# Substitutions in an antibody Fv modelled against a Flavobacteriaceae HMA domain-containing protein

The starting design was a 223-residue antibody Fv that could not be placed with confidence on its target, an HMA domain-containing protein from Flavobacteriaceae. All structures and effects on binding were computed, not measured.

Target sequence: MKNMLMILLVSLFGFAVQAQEKKSKNAKYDVEVKGNCEMCKKRIEKAAYSVPGVKSAVWHSDDQILHLVFNEQKCSAMDVEKAVANAGHDTKDVKSPEESYNKLHECCQYDRK

Starting design: VH: QVQLQESGPGLVKPSETLSLTCTVSGFSVSSALWHWVRQAPGKGLEWLGVIYSDGDTDYNTPFTSRLTISVDTSKNQFSLKLSSVTAADTAVYYCARERYHSLAHWGQGTLVTVSS VL: EIVLTQSPDFQSVTPKEKVTITCRASQSVDRLLHWYQQKPDQSPKLLIKHASTLASGIPSRFSGSGSGTDFTLTINSLEAEDAATYYCQQARSDVNTFGQGTKLEIK

Co-folded model of the target and the binder:
């Protein structure tokens, strides 16, 4: 009786663990980030790296894509998008506050819709 | 311009530890993601692992107990250690730099032979 | 582990022909699939990234397509210098893998 209850509990814990989605320590994410130039590249990447858990952040003006590697256990892609937006750069999902955008150098003030 | 150069002993005895260094020029080793890939004679490419900017690593499953990848920022190098080697570990070893989740820059490769 | 299966293993081809190489993943890799070219006694060279984007300096006769599990590398009008072994690689999972390779030889 006692041993069958212990086996049942272990089995139930095993199923629960297997059903749980695993967060990656090295998740990969690409997101559109608006910007004009190499000064924008440096600002965008600095903002992304300011988020704890970001391991790689590379942005190119040619395709307007920020390529990320980050620890999903420490942050989310949305956390990075918010940090980049707060630095003055609109992302796919998060618009920069007007105040932050207006603080950009003229050469970095990309067209907003 | 980024340049990668593998170095280390060309001959390692069975059961010993294979130790290789990749020297990075033109870019800081601390600012990127660094991979090791190998190729046994006449065979395909085999991914070994990666080291991330925070020092975390991911290793290919067969190597998790034998492989260590590390960075030496003072020398602008990263390294590979593979313990308990056998003849099956004879290969050309490549270091590579990741860009955009792909391996954009490769070293020239160094042959390591495991033999008595 | 995500297994990548390339087809064919080997192909003998005539210059100016169109060549198609496939890579099938055992589970979805989204667009995180890359193609490499390796000439004899040389290091691999990045050819196509993210399924379809040409790497810097790669001729436009190379193209890639696909997403999820089925991917294609195409060489439109093969040149003699394209004799090489081609590998696909997935970077979607924490553990990366390569396909077994496809060797192209010139007739």
């Amino acid at each position: 009786m006692k041993n069958m209850l212990m086996i049942l509990l272990v089995s139930l814990f095993g199923f629960a663990v297997q059903a749980q989605e695993k967060k990656s320590k090295n998740a990969k994410y690409d997101v559109e980030v608006k910007g004009n130039c190499e000064m924008c590249k440096k600002r965008i990447e600095k903002a992304a790296y300011s988020v704890p858990g970001v391991k790689s952040a590379v942005w190119h003006s040619d395709d307007q894509i920020l390529h990320l590697v980050f620890n999903e256990q420490k942050c989310s892609a949305m956390d990075v998008e918010k940090a980049v937006a707060n630095a003055g750069h609109d992302t796919k999902d998060v618009k920069s506050p007007e105040e932050s955008y207006n603080k950009l150098h003229e050469c970095c003030q990309y067209d907003r819709k | 311009q980024v340049q990668l150069q593998e170095s280390g002993p060309g001959l390692v005895k069975p059961s010993e530890t294979l130790s290789l260094t990749c020297t990075v020029s033109g870019f800081s080793v601390s600012s990127a993601l660094w991979h090791w890939v190998r190729q046994a004679p006449g065979k395909g490419l085999e991914w070994l692992g990666v080291i991330y900017s925070d020092g975390d690593t991911d290793y290919n499953t067969p190597f998790t107990s034998r492989l260590t990848i590390s960075v030496d920022t003072s020398k602008n190098q990263f390294s590979l250690k593979l313990s308990s080697v056998t003849a099956a570990d004879t290969a050309v070893y490549y270091c590579a730099r990741e860009r955009y989740h792909s391996l954009a820059h490769w070293g020239q490769g160094t042959l390591v032979t495991v033999s008595s | 582990e995500i297994v990548l299966t390339q087809s064919p293993d080997f192909q003998s081809v005539t210059p100016k022909e169109k060549v198609t190489i496939t890579c099938r993943a055992s589970q979805s890799v989204d667009r995180l699939l890359h193609w490499y070219q390796q000439k004899p006694d040389q290091s691999p060279k990045l050819l196509i990234k993210h399924a379809s984007t040409l790497a810097s300096g790669i001729p436009s006769r190379f193209s890639g397509s696909g997403s999820g599990t089925d991917f294609t590398l195409t060489i439109n009008s093969l040149e003699a210098e394209d004799a090489a072994t081609y590998y696909c690689q997935q970077a979607r999972s924490d553990v990366n893998t390569f396909g077994q390779g496809t060797k192209l030889e010139i007739k």

Residues are numbered sequentially along each chain, and binder residues are labelled heavy or light. Each design was made from, and compared with, the best one so far, termed the parent.

## 1. Heavy L33F

In this binder, heavy L33F boosted predicted binding. The Fv now adopted a defined pose, with heavy F33 in CDR-H1 resting against target strand residues S56 and V69. A broad aromatic ring may cover this surface better than leucine, although the starting design offered no reliable contacts for comparison. The substitution was carried forward.

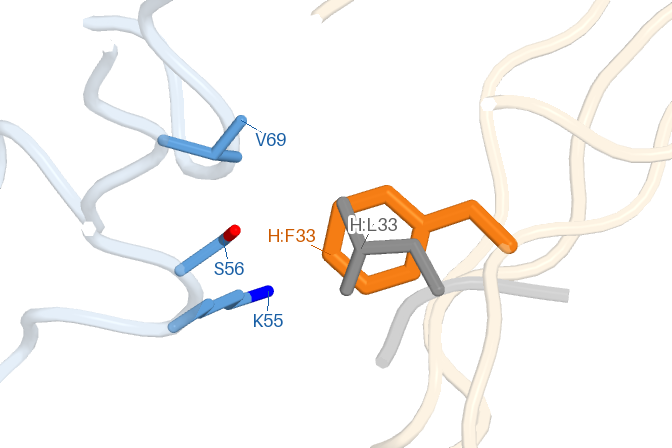
Heavy L33F near target K55, S56 and V69, with the old side chain in gray, the new one in orange and target residues in blue. The close-ups each come from a single predicted structure, whose polar contacts are dashed; a bond that most other predictions lack is treated as absent in the text.

## 2. Heavy Y100S

With heavy Y100S included, the binder was predicted to outbind the parent. In CDR-H3, the tyrosine had lain against target V58 and H60, whereas the serine met target H67. Removing a rigid, bulky ring may have let the loop settle more comfortably against these strands. The substitution was kept alongside heavy L33F.

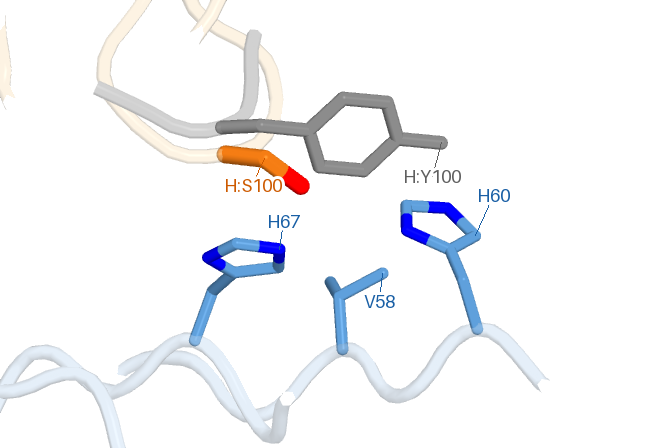
Heavy Y100S with target V58, H60 and H67.

## 3. Heavy S100G

The binder bearing heavy S100G was expected to engage the target less tightly than the parent. The serine had sat against target H67, but glycine only grazed V58 and H67. Light H50 gained a hydrogen bond to target H67, which apparently did not offset the lost side chain or the flexibility that glycine tends to add. Heavy S100 was retained.

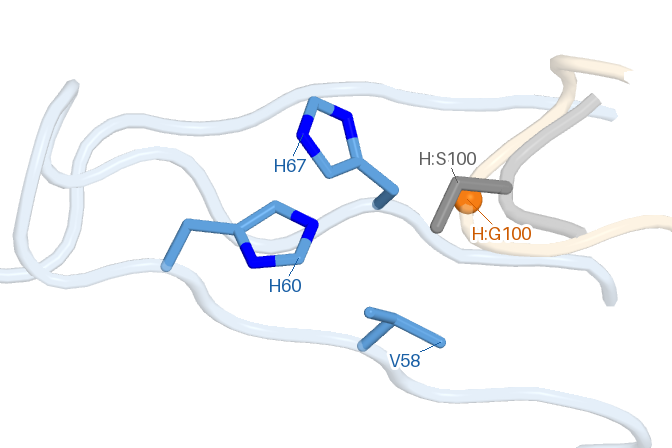
Heavy S100G with target V58, H60 and H67.

## 4. Heavy D54N and light S93N/D94S

Predicted binding deteriorated sharply after heavy D54N and light S93N/D94S, and no reliable pose remained. In the parent, heavy D54 in CDR-H2 lay against target K55 and formed a salt bridge with it. In CDR-L3, light S93 brushed target K28 and light D94 hydrogen-bonded to target S24. Neutral asparagine cannot preserve a salt bridge, a plausible cost, but the substitutions were not tested separately. None was kept.

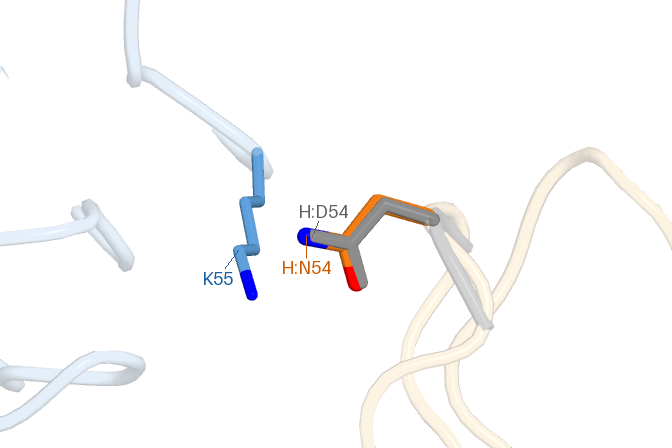
Heavy D54N near target K55, with the variant superimposed on the parent's pose.

## 5. Light D94Q

Computed against the parent, light D94Q was negative for binding. Glutamine preserved the hydrogen bond to target S24, but target K28 lost its bond to heavy Y52 and gained one to the backbone of light A91. The longer, uncharged side chain may therefore have acted indirectly, disturbing the arrangement around that lysine. The parent was unchanged.

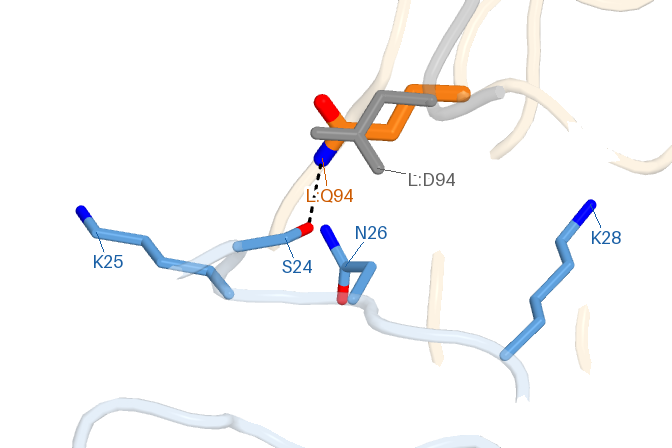
Light D94Q with target S24, K25, N26 and K28.

## 6. Heavy R99D/H101P and light N96S

Together, heavy R99D/H101P and light N96S boosted predicted binding. Neither heavy 99 in CDR-H3 nor light 96 in CDR-L3 touched the target consistently, before or after. Heavy H101 had contacted target K28 and H67 and hydrogen-bonded to D30, whereas proline kept only the H67 contact.

Elsewhere, heavy Y52 gained contact with target V69, light L32 gained contact with target D30, and heavy S100 shifted from target H67 to V58. Proline may have stiffened CDR-H3 in a useful shape, or the added negative charge may have suited the lysine-rich target, but no single substitution could be credited. All three were carried forward.

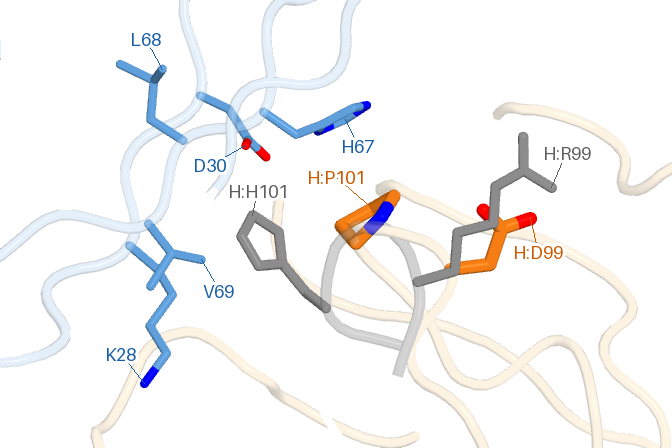
Heavy R99D/H101P with target K28, D30, H67 and V69.

## 7. Heavy Y52M

With heavy Y52M included, the binder was predicted to fall far short of the parent. The CDR-H2 tyrosine had rested against target N26 and V69 while hydrogen-bonding to K28. Methionine kept only the N26 contact, and target K28 bonded to the light A91 backbone instead. The site appeared to favor a ring and a hydroxyl together, neither of which methionine offers. Tyrosine was retained.

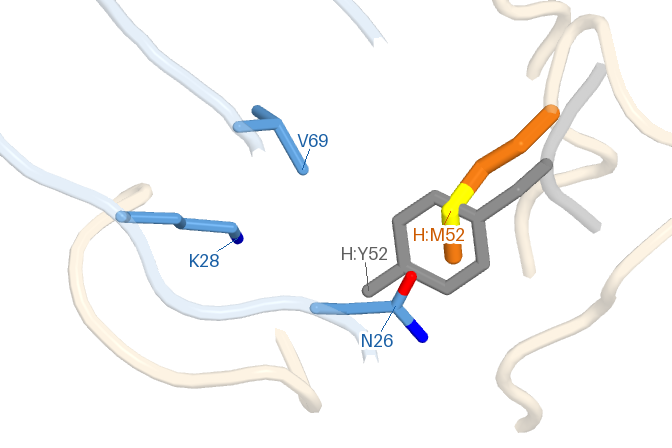
Heavy Y52M with target N26, K28 and V69.

## 8. Heavy F33S

The binder bearing heavy F33S was expected to engage the target far less tightly than the parent. The phenylalanine had spanned target K55, S56 and V69, and with serine the Fv could no longer be placed reliably. A small polar side chain probably left this patch uncovered, consistent with the earlier gain from leucine to phenylalanine. The substitution was discarded.

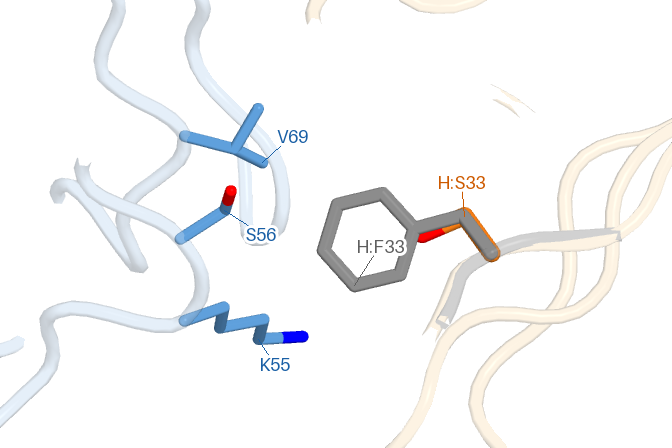
Heavy F33S near target K55, S56 and V69, with the variant superimposed on the parent's pose.

## 9. Heavy S53D and light L32V/D94T

Modelled binding deteriorated greatly after heavy S53D and light L32V/D94T, leaving the pose uncertain. In the parent, heavy S53 in CDR-H2 only skimmed target K55, light L32 in CDR-L1 lay against target K28 and D30, and light D94 bonded to target S24. Valine has less reach than leucine and threonine lacks aspartate's charge, but the loss could not be assigned to any one change. The parent stood.

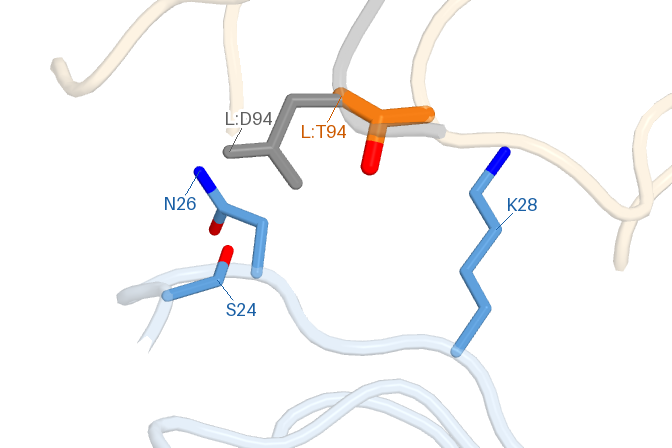
Light D94T with target S24, N26 and K28.

## 10. Heavy D56L

The computed effect of heavy D56L on binding was strongly negative relative to the parent. The CDR-H2 aspartate had hydrogen-bonded to N26 in a target loop, and the variant had no dependable pose. Leucine is similar in shape, but its side chain cannot form hydrogen bonds, suggesting that this loop needed a polar partner. Aspartate was retained.

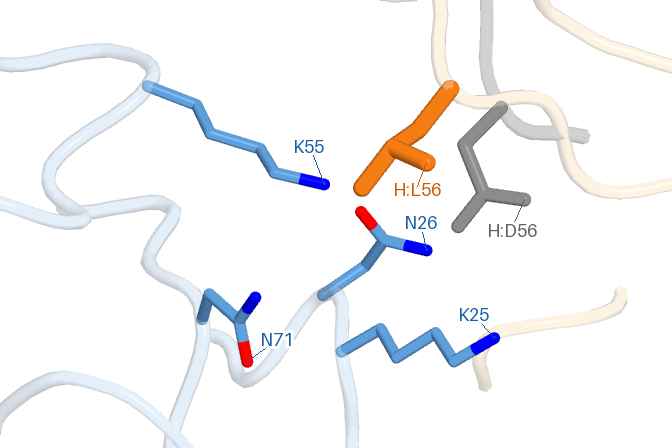
Heavy D56L with target K25, N26, K55 and N71.

## 11. Heavy F33W/S100L and light K49Y

In this binder, heavy F33W/S100L with light K49Y greatly reduced predicted binding, and no trustworthy pose emerged. Heavy F33 had covered target K55, S56 and V69, heavy S100 had met target V58, and light K49 in the framework had made glancing contact with target H60. The bulkier replacements may have crowded the interface, although their individual effects were unresolved. None was carried forward.

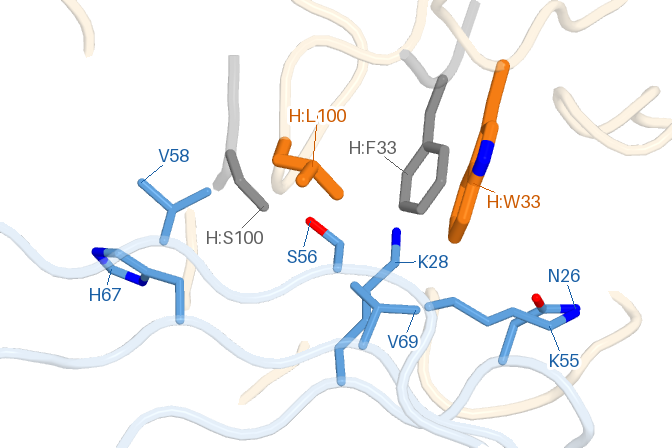
Heavy F33W/S100L with target K55, S56, V58, H67 and V69.

## 12. Heavy F33M/S100W and light H50F

With heavy F33M/S100W and light H50F included, the binder was predicted to underperform the parent by a wide margin. Heavy M33 reached target V69 but not K55 or S56, and heavy W100 contacted target D30 and H67 in place of V58. In CDR-L2, light F50 still touched target D30 but lacked the histidine's hydrogen bond to it and its contacts with I65 and H67.

Target K28 exchanged its bond to heavy Y52 for one to the light A91 backbone, and light T53 lost its bond to target D63. The cost was plausibly spread across both chains, and the parent was kept.

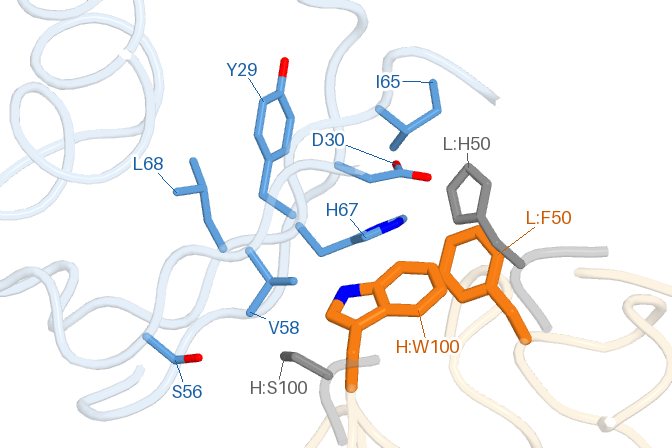
Heavy S100W and light H50F with target D30, V58, I65 and H67.

## 13. Heavy D56Q/S100Y and light A91Q

The binder bearing heavy D56Q/S100Y and light A91Q was expected to hold the target much less tightly than the parent. Heavy Q56 lost the hydrogen bond to target N26 and only brushed K25, N26 and K55. Heavy Y100 lay against target K28, H67 and V69 instead of V58. In CDR-L3, light 91 went from grazing target K28 to bonding with it through the backbone.

The bonds from heavy Y52 to target K28 and from light T53 to target D63 disappeared. The added aromatic contact apparently did not make up for the lost polar interactions, and the design was set aside.

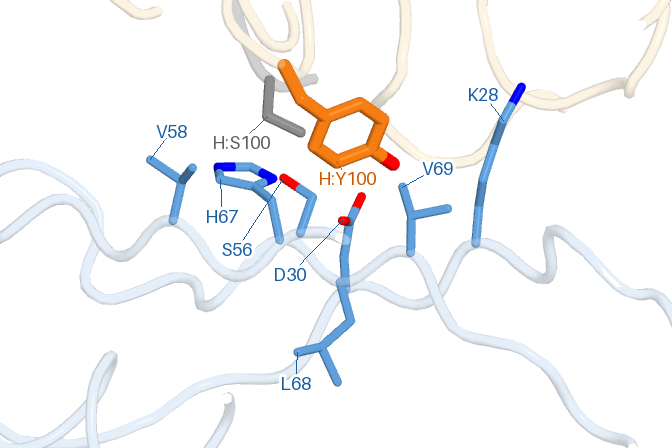
Heavy S100Y with target K28, V58, H67 and V69.

## 14. Heavy D56G/D58S/P101I

Predicted binding deteriorated markedly after heavy D56G/D58S/P101I. Both CDR-H2 aspartates had hydrogen-bonded to target N26, and neither replacement made a lasting contact. Heavy I101 kept the proline's contact with target H67 and added K28 and V69, while heavy Y52 lost its hold on those two residues and heavy D54 no longer lay against target K55.

New hydrogen bonds joined heavy S100 to target H60, light H50 to target H67, and the light S93 backbone to target K28. The losses along CDR-H2 probably outweighed these gains. The parent was retained.

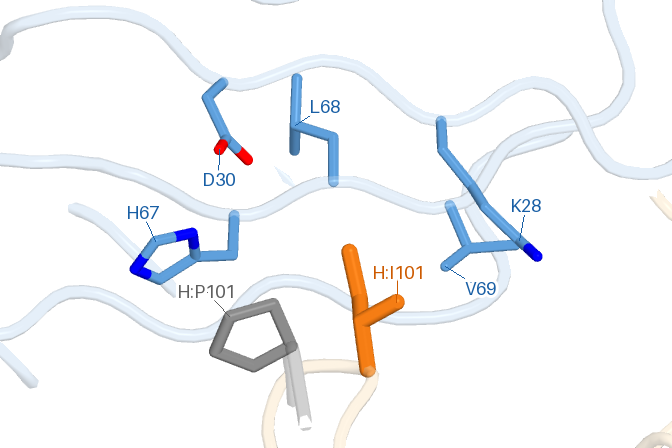
Heavy P101I with target K28, D30, H67 and V69.

## 15. Light L32Y

Computed against the parent, light L32Y was strongly negative for binding. Tyrosine kept the leucine's contacts with target K28 and D30 and added hydrogen bonds to D30 and the Y29 backbone. Further bonds linked heavy S53 to the target K55 backbone and the light A91 backbone to target K28.

However, heavy Y52 lost its bond to target K28 and its contact with V69, and heavy D58 lost its bond to target N26. The larger ring may have shifted the Fv, gaining local contacts at the expense of CDR-H2. Leucine was retained.

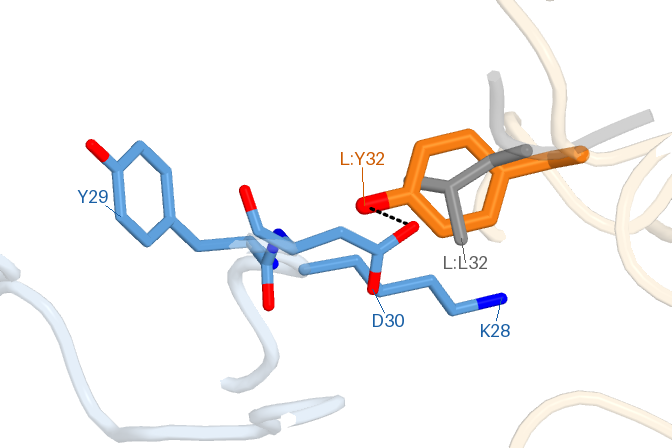
Light L32Y with target K28, Y29 and D30.

## 16. Heavy S100R

In this binder, heavy S100R did not appreciably alter predicted binding. Arginine lay against target V58 as serine had, and heavy Y52 made additional contact with target K28. The position thus appeared to tolerate a long side chain, perhaps because arginine is flexible enough to direct its charge toward solvent. With no clear gain, the parent was kept.

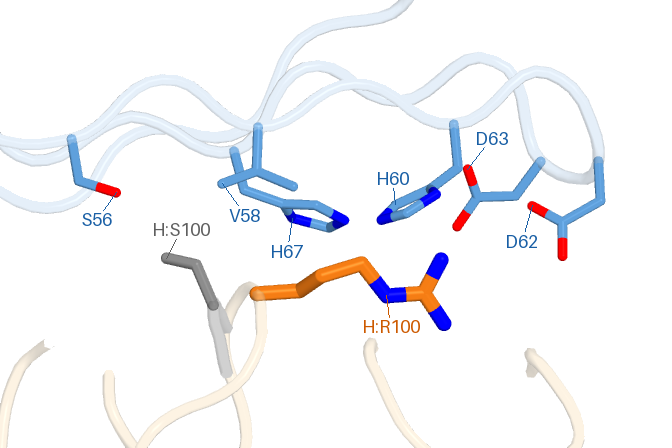
Heavy S100R with target V58, H60, D62, D63 and H67.

## The final design and what the target favored

The best design was design 6, which carried heavy L33F/R99D/Y100S/H101P and light N96S. Its predicted binding was far better than that of the starting design, and its interface was modelled with moderate confidence.

Final design: VH: QVQLQESGPGLVKPSETLSLTCTVSGFSVSSAFWHWVRQAPGKGLEWLGVIYSDGDTDYNTPFTSRLTISVDTSKNQFSLKLSSVTAADTAVYYCAREDSPSLAHWGQGTLVTVSS VL: EIVLTQSPDFQSVTPKEKVTITCRASQSVDRLLHWYQQKPDQSPKLLIKHASTLASGIPSRFSGSGSGTDFTLTINSLEAEDAATYYCQQARSDVSTFGQGTKLEIK

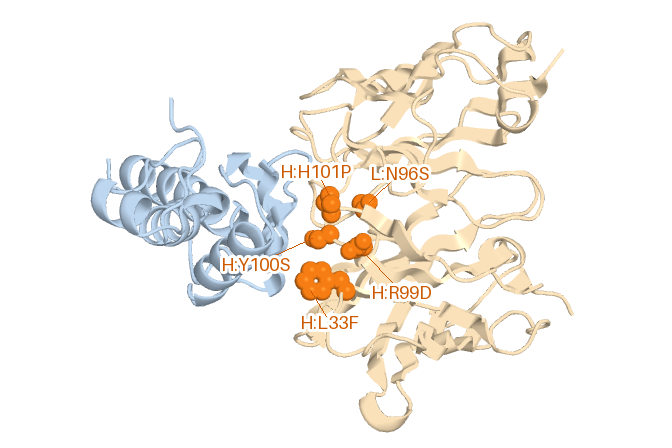
The final complex, with the target in pale blue, the binder in pale orange and side chains that differ from the start as orange spheres.

The predictions favored aromatic residues over the target's strands: phenylalanine at heavy 33 against K55, S56 and V69, and tyrosine at heavy 52 against V69 and loop residue N26, with a hydrogen bond to K28. Around them, they favored short acidic side chains, with heavy D54 pairing with target K55, heavy D56 and D58 bonding to target N26, and light D94 bonding to target S24.

On the light chain, the preferred arrangement placed a medium-sized aliphatic residue, L32, against target K28 and D30. The polar ring of light H50 bonded to target D30 and covered I65 and H67, while light T53 bonded to target D63. In CDR-H3, serine or arginine at heavy 100 served about equally beside target V58. Heavy P101 met target H67, although it was favored only as part of a combination with heavy D99 and light S96.

The predictions disfavored removing the rings at heavy 33 or 52, replacing the interface aspartates, placing glycine or tyrosine at heavy 100, and enlarging light 32 to tyrosine. Every design in which target K28 traded its bond with heavy Y52 for one with the light-chain backbone was predicted to bind less well, which suggests preserving that bond before adding contacts elsewhere.